# Shaping a minibinder against FliT

The target is FliT, a small helical chaperone involved in building the bacterial flagellum. Its binding site lies mostly on helices and mixes hydrophobic patches with polar and charged side chains.

Target sequence: MDELIRSLDLLTREMMSRLQEATYEELVVFVEERQKLVDSIAEKVAIYPSSAAQKQEIHRILGYDNELLDRMNALRQEAQNFLQKRGQAKIQRSAYEQNYTPDSILMDRKK

Starting binder, 77 residues: MTEEARRQFRARRAIYKEIRRRAKSFFRGKYPGMSAEEVIEDFRTGKLNPDDPRTEAWYEAFRASEQSDELEDIIEA

Predicted structure:
Amino acid sequence: MDELIRSLDLLTREMMSRLQEATYEELVVFVEERQKLVDSIAEKVAIYPSSAAQKQEIHRILGYDNELLDRMNALRQEAQNFLQKRGQAKIQRSAYEQNYTPDSILMDRKK
Amino acid sequence: MTEEARRQFRARRAIYKEIRRRAKSFFRGKYPGMSAEEVIEDFRTGKLNPDDPRTEAWYEAFRASEQSDELEDIIEA
């Protein structure tokens, strides 16, 4: 159990240390590796319930999730912007584009 | 666990649920003949591949939030 938590912490900290440079492909690998550790932890907890100290460590590791999910959202927004830019380049630029916001579902956090 | 830690725990769980809700909404729009749950399962098994950068990003965010909730559930059991 403690070895699995240590592995999860290391995996998480390694990704956090390079999060702003991480490519989408690197994040895919991270999520795949993280799933293996979560599955292994689940198997151990089913036999040996986690201690208070182990729970506290896992909660600490999960404290990085806001930054991780914000980075994934930024990459999603980059993809959205790329697709919109391609669409606008094909249509010709318009003199009135400044106030023509697409739709309200685009209340993404970056606006 | 302190009151602050309990509040942060609830806030994280709410964020995870919202991300999954938005991802499901996106998948329904992109794959209208399938439920969001069917799309997600087919991504997991490889029957369907998220080949659009937006779809890839939403699926990975869904997976990460799902893992975090799974881990929270495991340690609360």
């Amino acid at each position: 159990m403690d070895e699995l938590i240590r592995s999860l912490d290391l995996l998480t900290r390694e990704m956090m240390s390079r999060l702003q440079e991480a490519t989408y492909e690197e994040l895919v690998v991270f999520v795949e590796e993280r799933q293996k550790l979560v599955d292994s932890i689940a198997e151990k907890v089913a036999i040996y319930p986690s201690s208070a100290a182990q729970k506290q460590e896992i909660h600490r590791i999960l404290g990085y999730d806001n930054e991780l999910l914000d980075r994934m959202n930024a990459l999603r927004q980059e993809a959205q912007n790329f697709l919109q830019k391609r669409g606008q380049a094909k249509i010709q630029r318009s003199a009135y584009e400044q106030n023509y916001t697409p739709d309200s579902i685009l209340m993404d956090r970056k606006k | 666990m302190t009151e602050e830690a309990r509040r942060q725990f609830r806030a994280r769980r709410a964020i995870y649920k919202e991300i999954r809700r938005r991802a499901k909404s996106f998948f329904r729009g992109k794959y209208p003949g399938m439920s969001a749950e069917e799309v997600i399962e087919d991504f997991r098994t490889g029957k369907l591949n998220p080949d659009d950068p937006r779809t890839e990003a939403w699926y990975e965010a869904f997976r990460a939030s799902e893992q975090s909730d799974e881990l929270e559930d495991i340690i609360e059991a």

All structures and binding effects described here come from computation, not from experiment. Each candidate changes the running best, which is initially the starting binder.

## 1. S68W

Q: What happens when S68W puts a large aromatic group on the binder's helix 3?

A: The change is predicted to weaken binding. S68 hydrogen-bonds to the target's R34 and D65, whereas the candidate cannot be placed reliably. Tryptophan probably fits poorly where a small hydroxyl serves two charged partners.

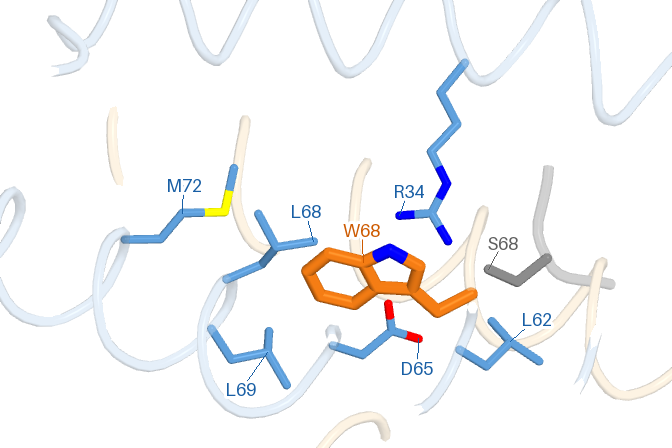
S68W beside target R34, D65 and L69, with the old side chain gray, the new one orange and target residues blue. Only one of the repeated predictions is pictured each time, with dashes for its possible hydrogen bonds; the text counts only contacts that most of the models share.

## 2. Q67G, L71I and E76N

Q: How does helix 3 fare with Q67G, L71I and E76N together?

A: Predicted binding weakens, and no clear binding mode emerges. Q67 hydrogen-bonds to the target's Q35 and V31 backbone, L71 rests against target L8, I58 and L62, and E76 only grazes target H59. Glycine cannot supply glutamine's side-chain bonds, but any of the three changes could contribute.

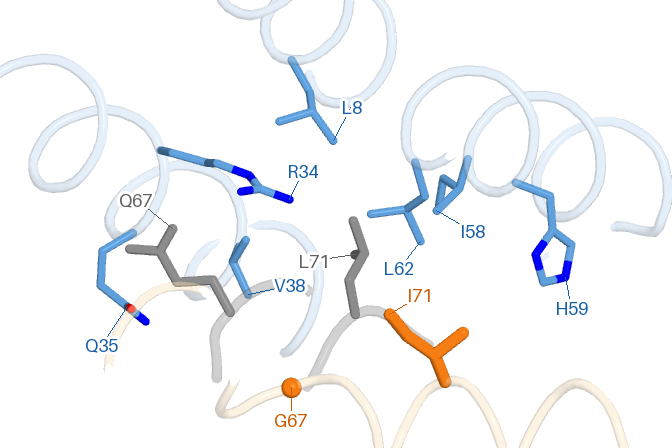
L71I and Q67G, overlaid on the earlier pose near target R34, Q35, I58 and L62.

## 3. Y16Q

Q: Does it matter if Y16Q trades a ring for an amide on helix 1?

A: Predicted binding stays about level, so the change is not kept. Y16 hydrogen-bonds to target D65 and leans on target L69; glutamine retains only the bond. New hydrogen bonds from the binder's Q67 and A64 backbone to target R34 may offset the lost packing.

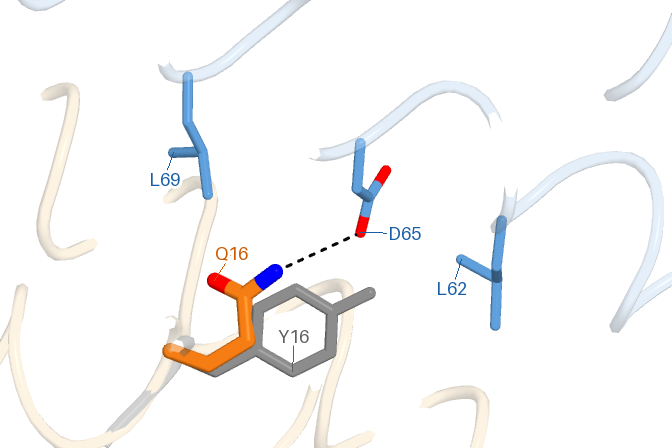
Y16Q with target L62, D65 and L69.

## 4. I75T

Q: What does I75T do near the end of helix 3?

A: It is predicted to weaken binding. I75 lies against the target's I58 and H59, while the candidate's placement is uncertain. Smaller and more polar, threonine likely covers this patch less well.

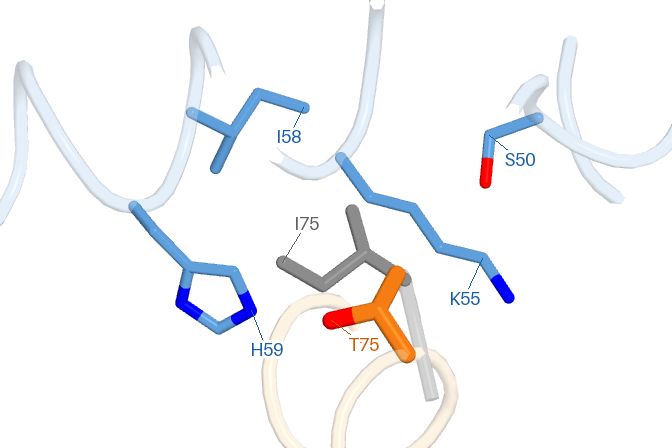
I75T, superimposed on the earlier pose beside target K55, I58 and H59.

## 5. E56R, E60L and I74E

Q: What if E56R, E60L and I74E redistribute charge along helix 3?

A: The combination weakens modelled binding and leaves no dependable pose. Beforehand, E56 contacts target Y24, E60 meets target Y24 and V28, and I74 nestles against target I41, A42 and V45. A charge on that last, hydrophobic patch is a plausible cost, though I74E is not tested alone.

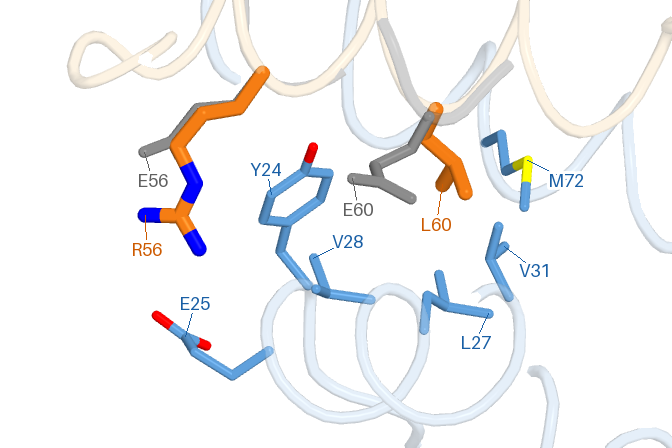
E60L and E56R, laid over the earlier pose near target Y24, V28 and V31.

## 6. S65F

Q: How does S65F, adding a phenyl ring to helix 3, compare?

A: Binding is expected to weaken. S65 only brushes target L69, and the candidate has no trustworthy placement. The ring may crowd its surroundings, since light contact need not mean spare room.

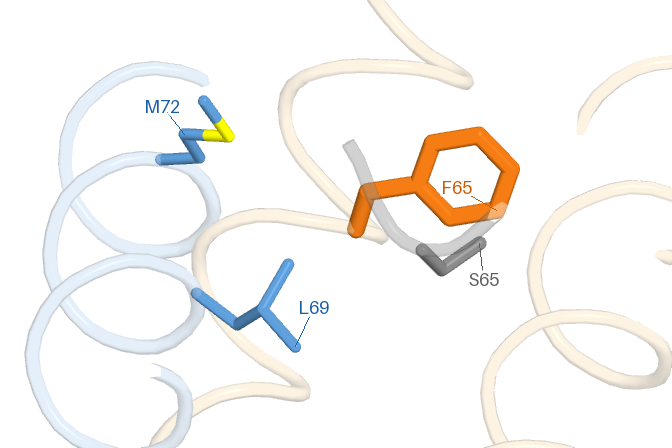
S65F, overlaid on the earlier pose with target L69 and M72.

## 7. I75K

Q: What follows when I75K brings a long, positive side chain to helix 3?

A: The prediction is weaker binding. Isoleucine's contacts with target I58 and H59 give way to an uncertain arrangement. As with threonine, a polar group seems a poor substitute for branched hydrocarbon.

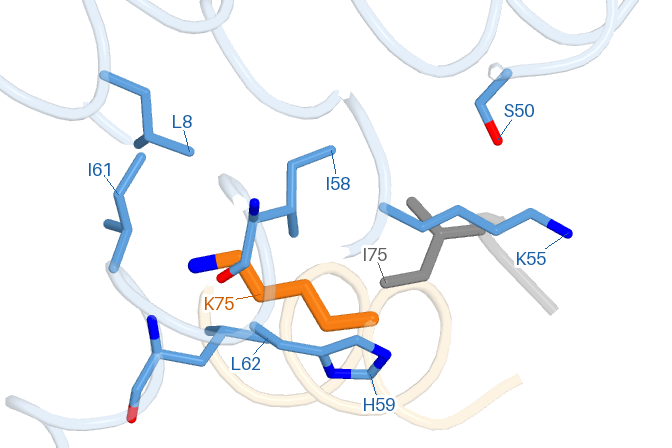
I75K, set on the earlier pose near target K55, I58 and H59.

## 8. R22I

Q: What is the effect of R22I, which removes a charge from helix 1?

A: It is predicted to weaken binding. R22 has no consistent target partner, and the candidate's pose is unresolved, so the contacts do not explain this result.

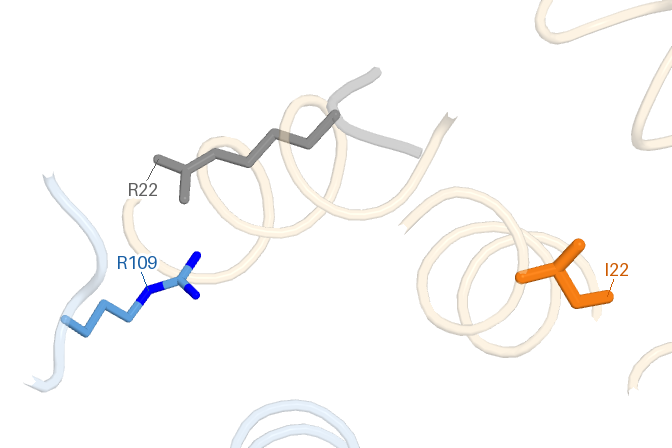
R22I, superimposed on the earlier pose with target R109.

## 9. L71W

Q: How does helix 3 respond to a larger hydrophobic residue, L71W?

A: Computed binding weakens. L71 fits among the target's L8, I58 and L62, but no convincing fit appears with tryptophan. This patch probably selects for size and shape as well as hydrophobicity.

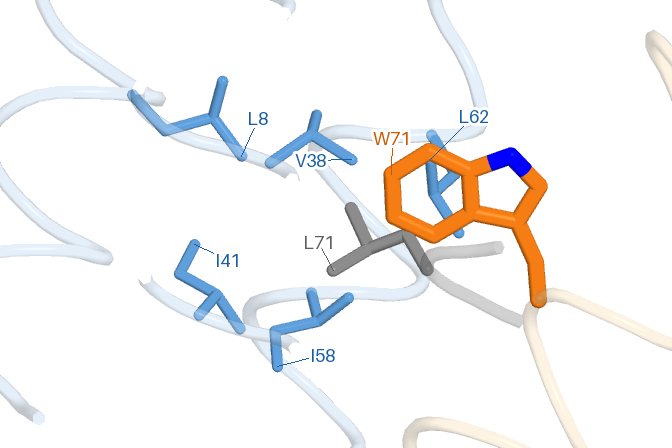
L71W among target L8, V38, I41, I58 and L62.

## 10. R54S, R63Y and Q67V

Q: What comes of combining R54S, R63Y and Q67V on helix 3?

A: Together they are predicted to weaken binding, so the starting binder remains the running best. R54 touches target Q80 and L83, and R63 touches target V31; the replacements cannot be located with confidence. Valine lacks the hydrogen-bonding amide of Q67, but its share of the loss is unknown.

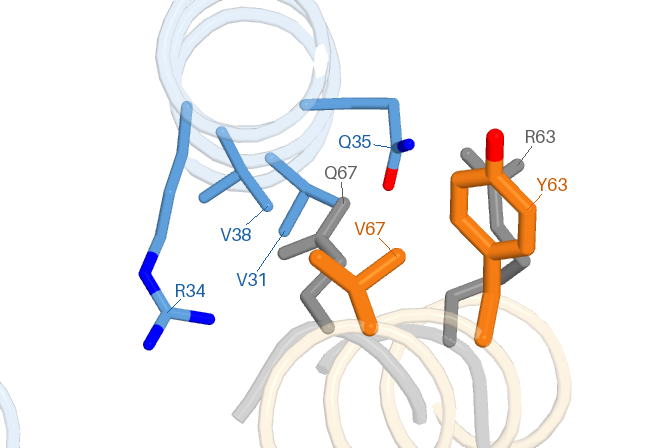
Q67V and R63Y with target V31, R34, Q35 and V38.

## 11. R54H

Q: What does R54H do near the start of helix 3?

A: It is predicted to strengthen binding greatly, and this candidate becomes the running best. Where arginine lies against target Q80 and L83, histidine hydrogen-bonds to target R76 and packs with R76, A79 and Q80. A compact, mostly neutral ring plausibly suits that positive neighbour better than another arginine does.

Elsewhere, the binder's D52 and P53 take up contact with target L83, and its A64 backbone bonds to target R34. Binder E60 loses contact with target Y24, while binder E70 no longer sits near the like-charged target D39.

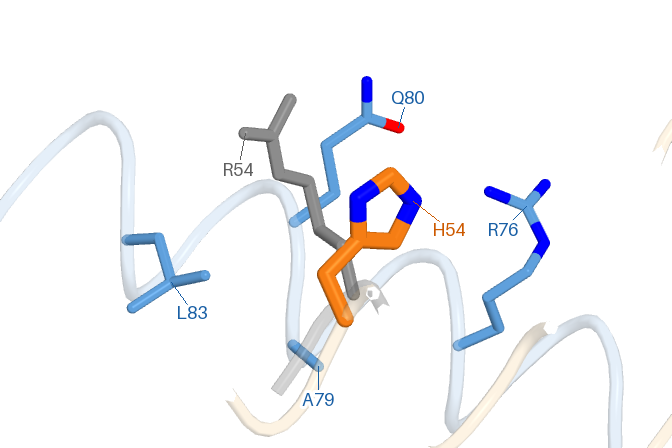
R54H with target R76, A79, Q80 and L83.

## 12. R12I

Q: With H54 carried forward, how does R12I on helix 1 fare?

A: Predicted binding weakens sharply. R12 rests on target L62, whereas the candidate has no settled pose. The shorter isoleucine may lack the necessary reach, although that contact hardly explains so large a loss.

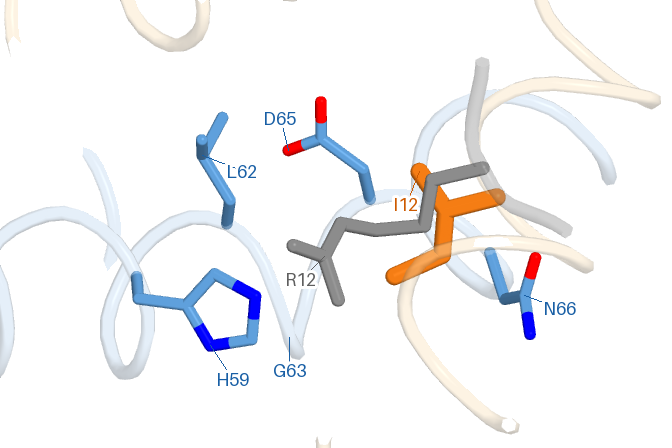
R12I near target H59, L62 and D65.

## 13. A61M

Q: What happens when A61M lengthens a side chain in helix 3?

A: Modelled binding strengthens, and the change joins the running best. Alanine scarcely reaches target M72, while methionine lies along target M72, N73 and R76. Its flexible, nonpolar chain appears to fill unused space. Binder P53 also gains contact with target A79.

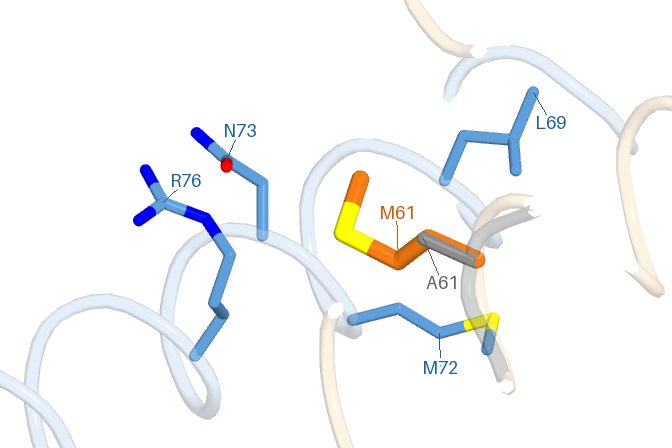
A61M with target L69, M72, N73 and R76.

## 14. I75E

Q: How does a negative charge, I75E, play out on helix 3?

A: It is predicted to weaken binding severely. In the running best, I75 contacts target K55, I58 and H59; with glutamate, the binder cannot be positioned reliably. Any attraction to the lysine apparently fails to repay the lost hydrophobic packing.

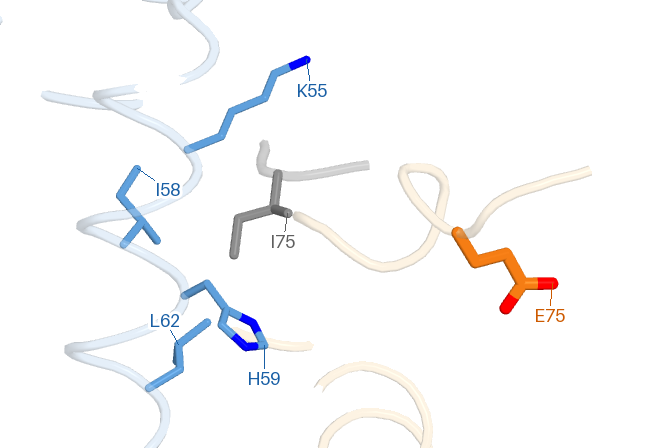
I75E, overlaid on the earlier pose beside target K55, I58, H59 and L62.

## 15. E56R

Q: What does the charge reversal E56R on helix 3 do alone?

A: Predicted binding is essentially unchanged, and E56 stays. Both residues lean on target Y24 and make a backbone hydrogen bond with it, so charge seems unimportant here. This points toward E60L or I74E as the cost in candidate 5, although the background differs.

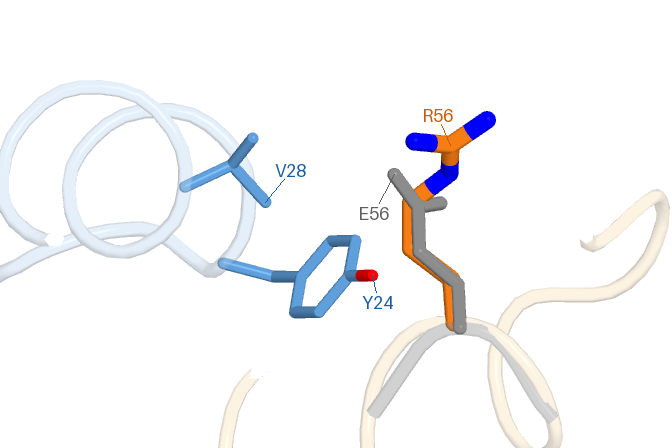
E56R with target Y24 and V28.

## 16. F9I, A57L and A64Y

Q: What results from F9I on helix 1 plus A57L and A64Y on helix 3?

A: The set is predicted to strengthen binding, and all three changes are kept. Y64 preserves alanine's contact with target M72 and its backbone bond to target R34. It adds packing against target F30, R34, D65, L68 and L69, plus a hydrogen bond to D65. A ring tipped with a hydroxyl seems well matched to this mixed surface.

L57 keeps contact with target Y24 and R76 and adds target L75, but loses alanine's backbone bond to Y24. F9 has no steady partner, and I9 just skims target H59. Elsewhere, binder Q8 gains a hydrogen bond to target H59, while binder E56 loses its bond to target Y24. Tyrosine adds the most contact, but no candidate isolates its contribution.

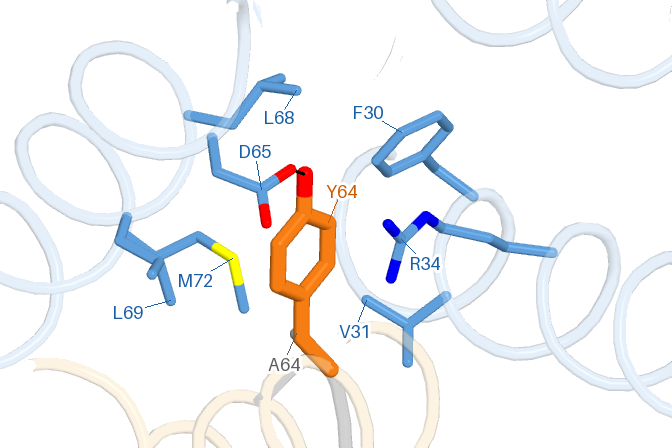
A64Y among target F30, R34, D65, L68, L69 and M72.

## The final design

Candidate 16 is the best overall. It carries F9I, R54H, A57L, A61M and A64Y, and is predicted to bind far more strongly than the starting binder.

Final sequence: MTEEARRQIRARRAIYKEIRRRAKSFFRGKYPGMSAEEVIEDFRTGKLNPDDPHTELWYEMFRYSEQSDELEDIIEA

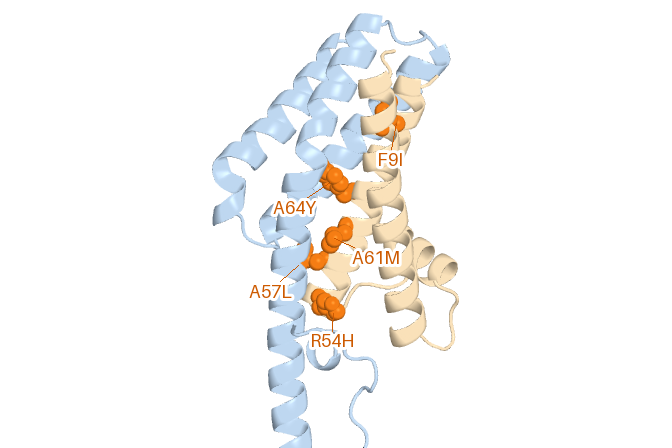
The whole final complex, with the target pale blue, the binder pale orange and side chains that differ from the start as orange spheres.

## What FliT wants from a binder

The predictions favor an interface carried by binder helix 3, with support from helix 1. The clearest gains come from a compact hydrogen-bonding ring at binder position 54 and a flexible hydrophobic chain at 61, both beside target R76. Binder L57 and Y64 extend the packing, though they are favored only as a set with I9.

Further along the binder, the predictions favor a small polar S68 facing target R34 and D65, and aliphatic L71 and I75 around target I58. Keeping the binder's Q67 amide and hydrophobic I74 also looks sensible, on evidence from combined changes only. Binder positions 16 and 56 tolerate glutamine and arginine, respectively. The predictions disfavor bulky aromatics at binder positions 65, 68 and 71, polar or charged residues at 75, and isoleucine in place of R12 or R22.